The starting design was a 68-residue minibinder that laid two helices and their connecting loop against the VWFA domain of mouse von Willebrand factor A domain-containing protein 5B2. Every structure and binding outcome described here was computed, and none was measured.

Target: ELLFLLDGSGAGHKDAIVLAVKSLPAQTLVNLAIFGTLVQPLFPESRPCSDDTVQLICESIETLQTVNGPPDMLAVLDWALGQPQHRAYPRQMFLITAASPTAATTHQALEFMRWHRGAARCFSFALAPACRQLLHDLSVLSRGQAYFLRPGERLQPKLVQALRKALEPALSDI

Starting binder: MSAVIRDFIRRFRRQARFLERRLEEVERTGSLQGVPYSPSELEVMRRQIRRYYRKVRALERELRRRAR

The binder's first helix ran past target residues 37 to 41 and the helix bearing Leu74 and Asp78. Its loop hydrogen-bonded to the target's Leu42 and Arg47, and its second helix reached from Pro44 back to Asp78.

The first mutant had alanine in place of the binder's Glu24, a first-helix residue with no lasting target contact. The prediction was essentially unchanged. Alanine made no contact either, and the edit was set aside.

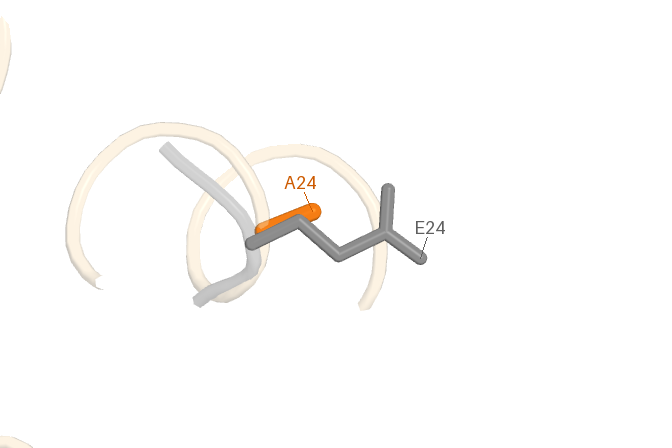
Alanine in place of Glu24, with the old side chain gray and the new one orange; target residues, blue in these close-ups, are too distant to appear. Throughout, dashed lines are the polar contacts of just the one model drawn; the text goes by what most predictions agree on, which may be fewer bonds.

Next came leucine in place of Phe8, glutamate in place of Arg11 and alanine in place of Phe18. On the target, Phe8 had touched Leu74, Arg11 had paired with Asp72 beside Leu74 and Ala75, and Phe18 had covered Leu38 and Gln40. Predicted affinity fell sharply, and the binder could not be placed reliably. Charge repulsion from Asp72 was a plausible cause, though the three edits could not be separated.

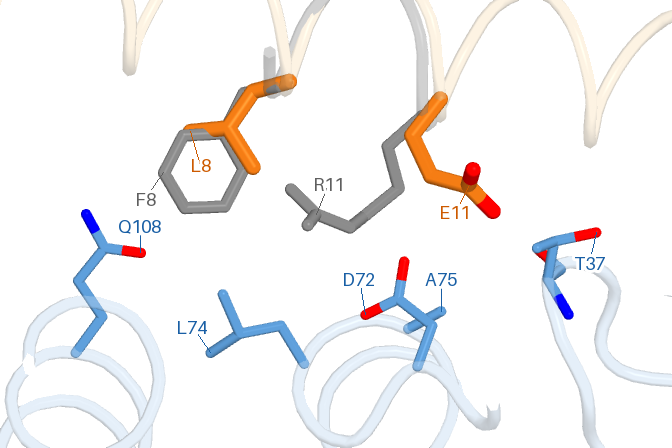
Glutamate in place of Arg11 and leucine in place of Phe8, overlaid on the earlier pose near target Asp72, Leu74 and Ala75.

Leucine in place of Arg14 altered a residue that lay against the target's Thr37 and Leu38 and formed a salt bridge with Asp72. The score held level. Leucine only grazed Leu38, while the binder's Arg11 found a hydrogen bond to target Thr105, so the lost bridge seemed dispensable.

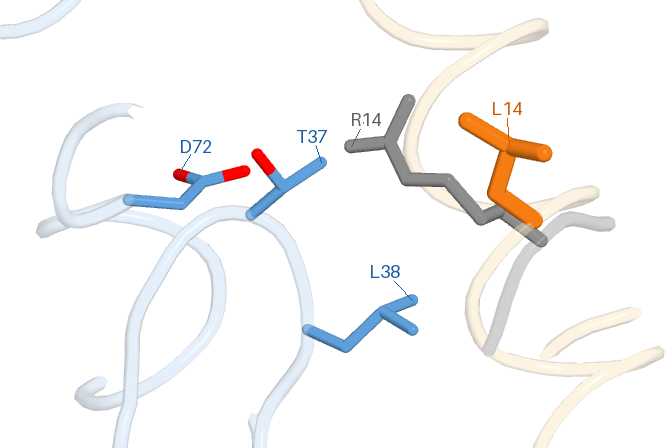
Leucine in place of Arg14, with target Thr37, Leu38 and Asp72.

In the second helix, arginine went in place of Ser40, which had brushed the target's Glu45. The predicted effect was neutral. Arginine did form a salt bridge with Glu45, but exposed ion pairs often gain little over contact with water.

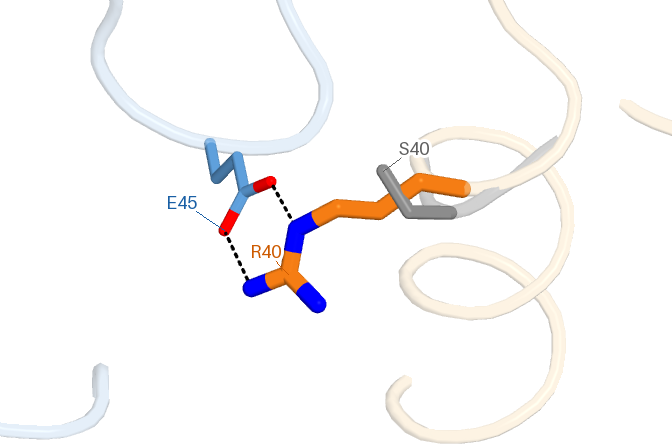
Arginine in place of Ser40, with target Glu45.

Glycine in place of Phe18 removed the ring resting on the target's Leu38 and Gln40. The modelled interface improved, making this the best design so far. Glycine hardly reached Leu38, but the binder's Val4, Arg11 and Phe12 gained contacts with target Ala104, Thr105 and Leu74, respectively, while Arg14 lost its bridge to Asp72. Glycine usually destabilizes a helix, so any benefit perhaps came from letting this one settle differently.

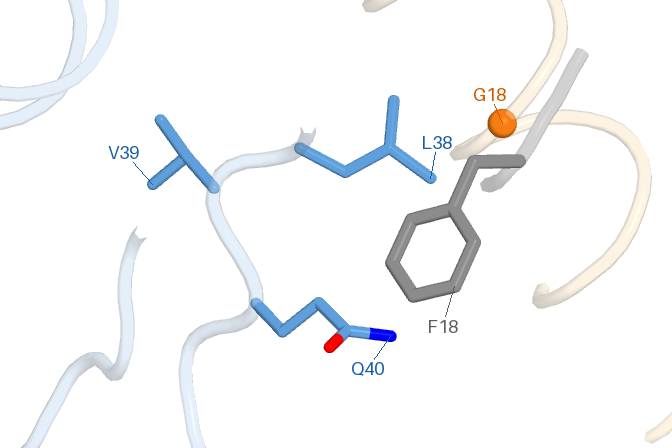
Glycine in place of Phe18, with target Leu38, Val39 and Gln40.

On that Gly18 background, tryptophan was tried in place of Arg22, which touched the target's Gln40 and hydrogen-bonded to the backbone of Pro41. Predicted affinity stayed about the same. The indole spread over Leu38, Val39 and Gln40, but the hydrogen bond and the three contacts just gained disappeared, possibly an even trade. The edit was not adopted.

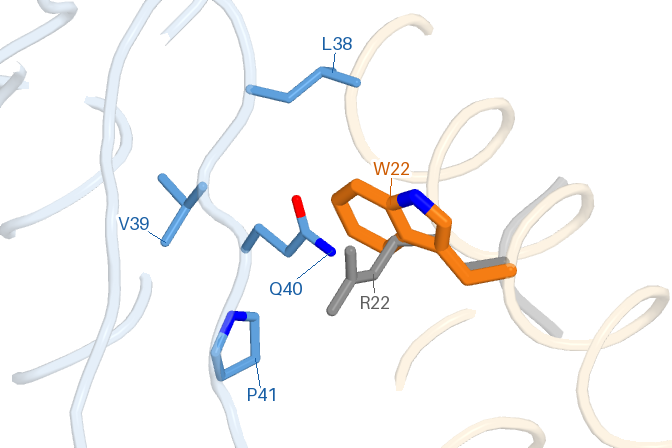
Tryptophan in place of Arg22, with target residues Leu38 to Pro41.

Another mutant combined glutamine in place of Phe8, tryptophan in place of Phe12 and arginine in place of Lys55. Phe8 now lay against target Leu74, Ala104 and Gln108, Phe12 against Leu74 and Asp78, and Lys55 paired with Asp78. The combination came out even. Glutamine only skimmed Gln108, tryptophan added Ala75, and arginine preserved the salt bridge, so gains and losses may have cancelled.

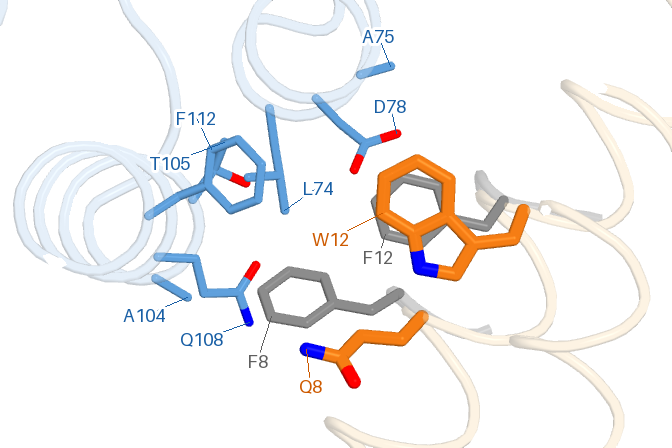
Tryptophan in place of Phe12 and glutamine in place of Phe8, with target Leu74, Ala75, Asp78 and Gln108.

Isoleucine in place of Phe12, methionine in place of Pro36 and threonine in place of Glu41 were then tested together. Besides the Phe12 contacts, this involved two links to the target's Arg47: a backbone hydrogen bond from Pro36 and a salt bridge from Glu41, which also touched Pro44. The mutant was far inferior by the score, with no dependable binding position. Disturbing both links could explain this, but no single edit could be blamed.

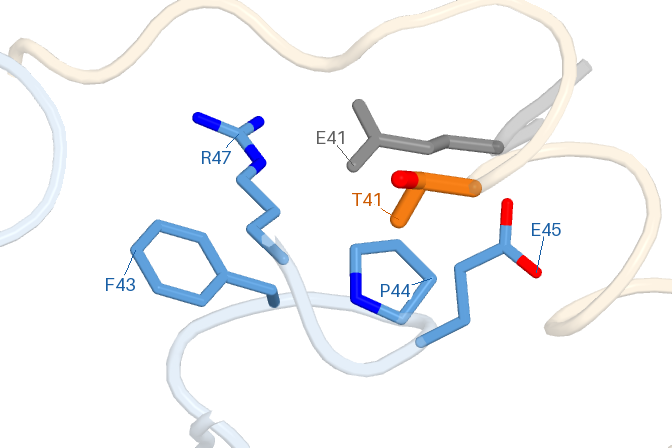
Threonine in place of Glu41, overlaid on the earlier pose with target Phe43, Pro44, Glu45 and Arg47.

The following mutant carried tyrosine in place of Phe8, phenylalanine in place of Gly18 and arginine in place of Gln48. The old residues met the target around Leu74, marginally at Leu38, and at Trp79, respectively. It came out behind in the prediction. Arg48 hydrogen-bonded to target Gln83 and the Trp79 backbone, but Tyr8 made only light contact, and Phe18 returned to Leu38 and Gln40. The contacts gained with Gly18 vanished, consistent with a cost for restoring the ring, although the other edits may have contributed.

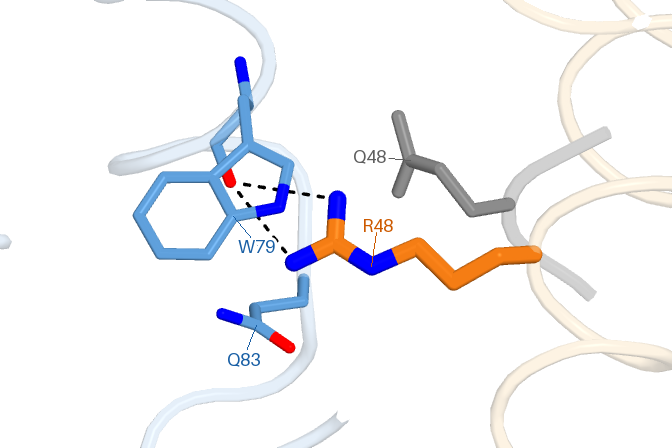
Arginine in place of Gln48, with target Trp79 and Gln83.

Leucine in place of Phe8 and tryptophan in place of Arg22 were next combined with glutamine in place of Arg68. Phe8 had been contacting target Leu74, Ala104 and Gln108, and Arg22 had met Gln40 and Pro41, while the terminal Arg68 had no regular partner. Predicted affinity rose, and all three edits joined Gly18 in the best design so far. Leu8 sat lightly by Leu74 and Gln108, Trp22 covered Leu38 to Gln40, and Gln68 stayed free. The binder's Arg11 and Gln33 gained hydrogen bonds to target Gln108 and Gln40, respectively. Tryptophan alone had been neutral, so the gain could be assigned only to the set.

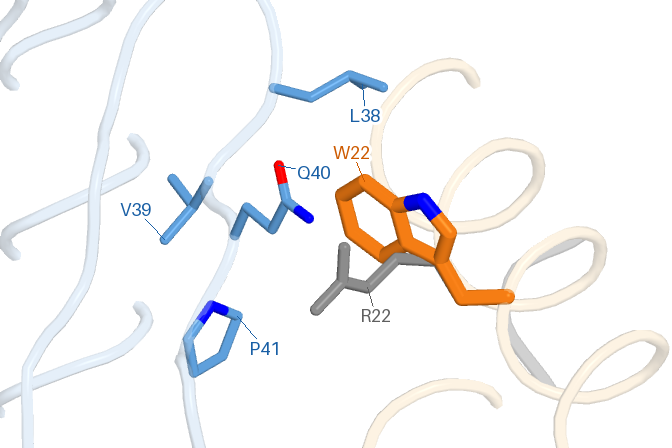
Tryptophan in place of Arg22, with target Leu38, Val39, Gln40 and Pro41.

Arginine in place of Leu8 probed that light contact with the target's Leu74 and Gln108. The predicted effect was negative. Arginine just reached Gln108, and the binder's Arg11 lost its hydrogen bonds to Thr105 and Gln108. A long, charged side chain probably fitted poorly between the target's Leu74 and the binder's own Arg11.

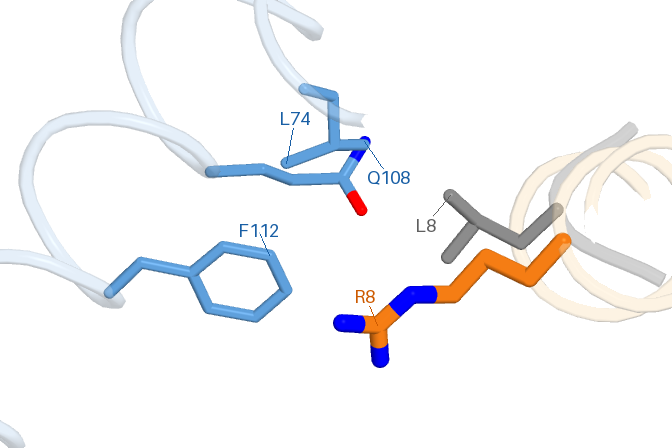
Arginine in place of Leu8, with target Leu74, Gln108 and Phe112.

With leucine in place of Met45, a second-helix residue resting on the target's Pro44, the modelled interface deteriorated. Leucine still touched Pro44, but the binder's Trp22 left Leu38 and Val39 for Pro41, and Gln33 lost its bond to Gln40. The branched side chain may have disturbed packing that flexible methionine accommodated.

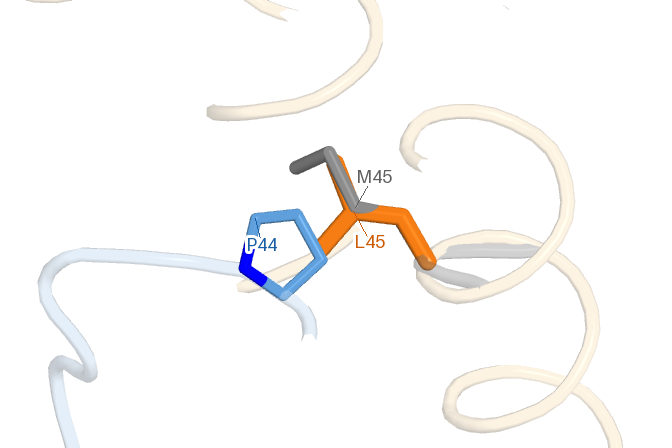
Leucine in place of Met45, with target Pro44.

Threonine in place of Leu8 revisited the spot beside the target's Leu74 and Gln108. Neither version was clearly superior by the score. Threonine hydrogen-bonded to Gln108, while the binder's Arg11 traded Thr105 and Gln108 for Asp72 and Ala75. Losing those Arg11 bonds was therefore not always costly, and a small polar residue seemed acceptable here.

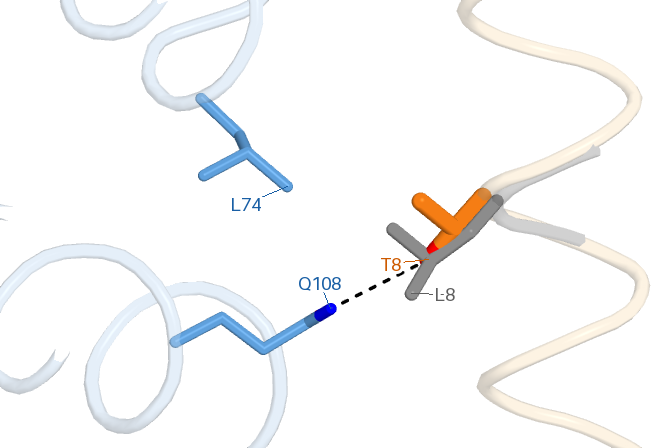
Threonine in place of Leu8, with target Leu74 and Gln108.

Tyrosine in place of Glu41 changed the residue that lay on the target's Pro44 and paired with Arg47. This mutant came out far behind in the prediction. The binder shifted, tyrosine landed on target Leu42, and the binder's Arg14 and Trp22 both left Leu38. As with the mutant containing Thr41, the result suggested that the salt bridge anchored the pose, though tyrosine's bulk may also have mattered.

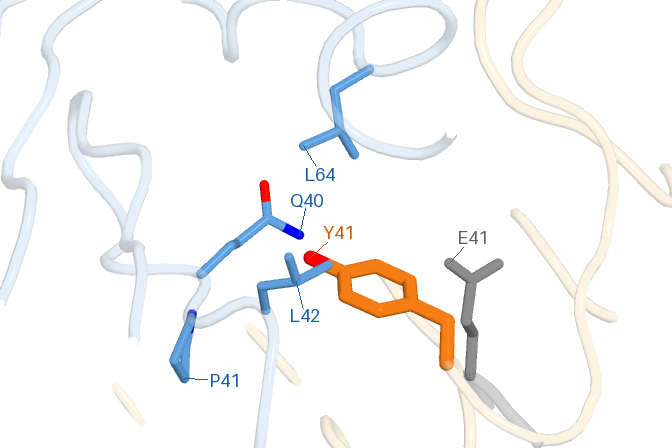
Tyrosine in place of Glu41, with the earlier binder overlaid and target Gln40, Pro41, Leu42 and Leu64 shown.

Leucine was also put in place of Gln15, which hydrogen-bonded to the backbone of target Thr37 and Val39 and touched Leu38 and Ala75. The modelled interface was no better or worse. Leucine kept both nonpolar contacts, and a new bond from the binder's Arg14 to the Thr37 backbone perhaps offset the lost hydrogen bonds.

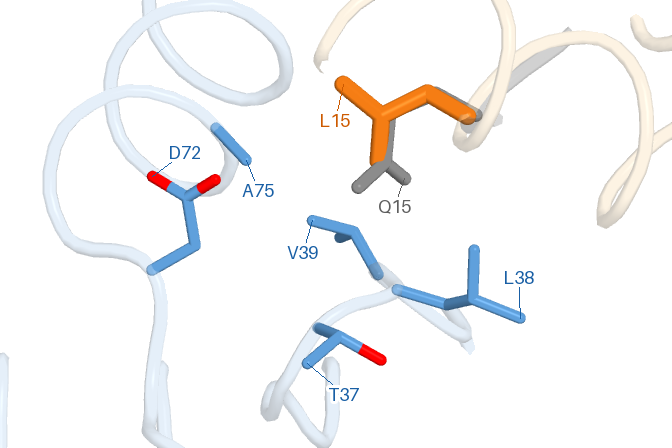
Leucine in place of Gln15, with target Thr37, Leu38, Val39 and Ala75.

Asparagine in place of Gln33 shortened a loop residue hydrogen-bonded to the target's Gln40. Predicted affinity hardly moved. Asparagine scarcely reached Gln40, suggesting that this bond contributed little, and Gln33 was kept.

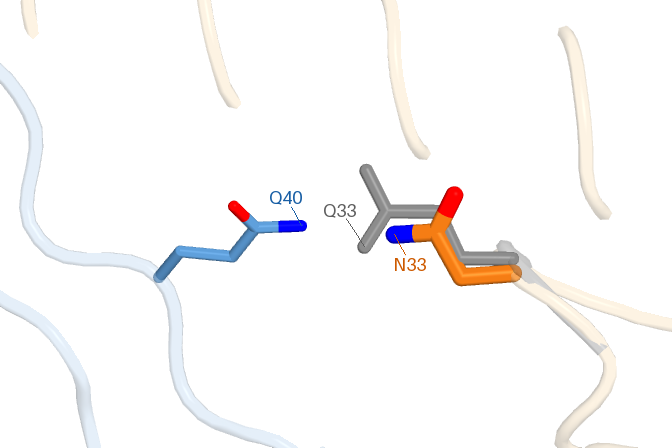
Asparagine in place of Gln33, with target Gln40.

The best design overall thus carried Leu8, Gly18, Trp22 and Gln68. It was far superior to the start by the score, with a confidently predicted interface.

Final binder: MSAVIRDLIRRFRRQARGLERWLEEVERTGSLQGVPYSPSELEVMRRQIRRYYRKVRALERELRRRAQ

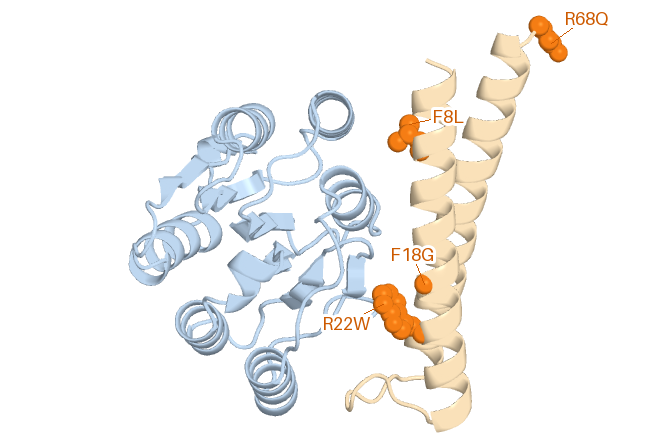
The final complex, with the target pale blue, the binder pale orange and side chains that differ from the start as orange spheres.

The predictions favor a binder with glutamate at position 41 facing the target's Arg47, and with methionine rather than leucine at 45 against Pro44. The binder's Pro36 and Tyr37 supplied hydrogen bonds nearby, but neither was tested alone. At the other end, the favored model has Arg11 among target Asp72, Thr105 and Gln108, and an aromatic residue at 12 with basic residues at 51 and 55 around Asp78, although their separate contributions remain unknown. Along target Leu38 to Gln40, the predictions prefer glycine to phenylalanine at 18 and accommodate tryptophan at 22. Position 8 suits a modest, uncharged side chain such as leucine or threonine, while 14, 15, 24, 33 and 40 tolerated the replacements tried. They argue against arginine at 8, against giving up the acid at 41 and, less certainly, against reversing the charge at 11.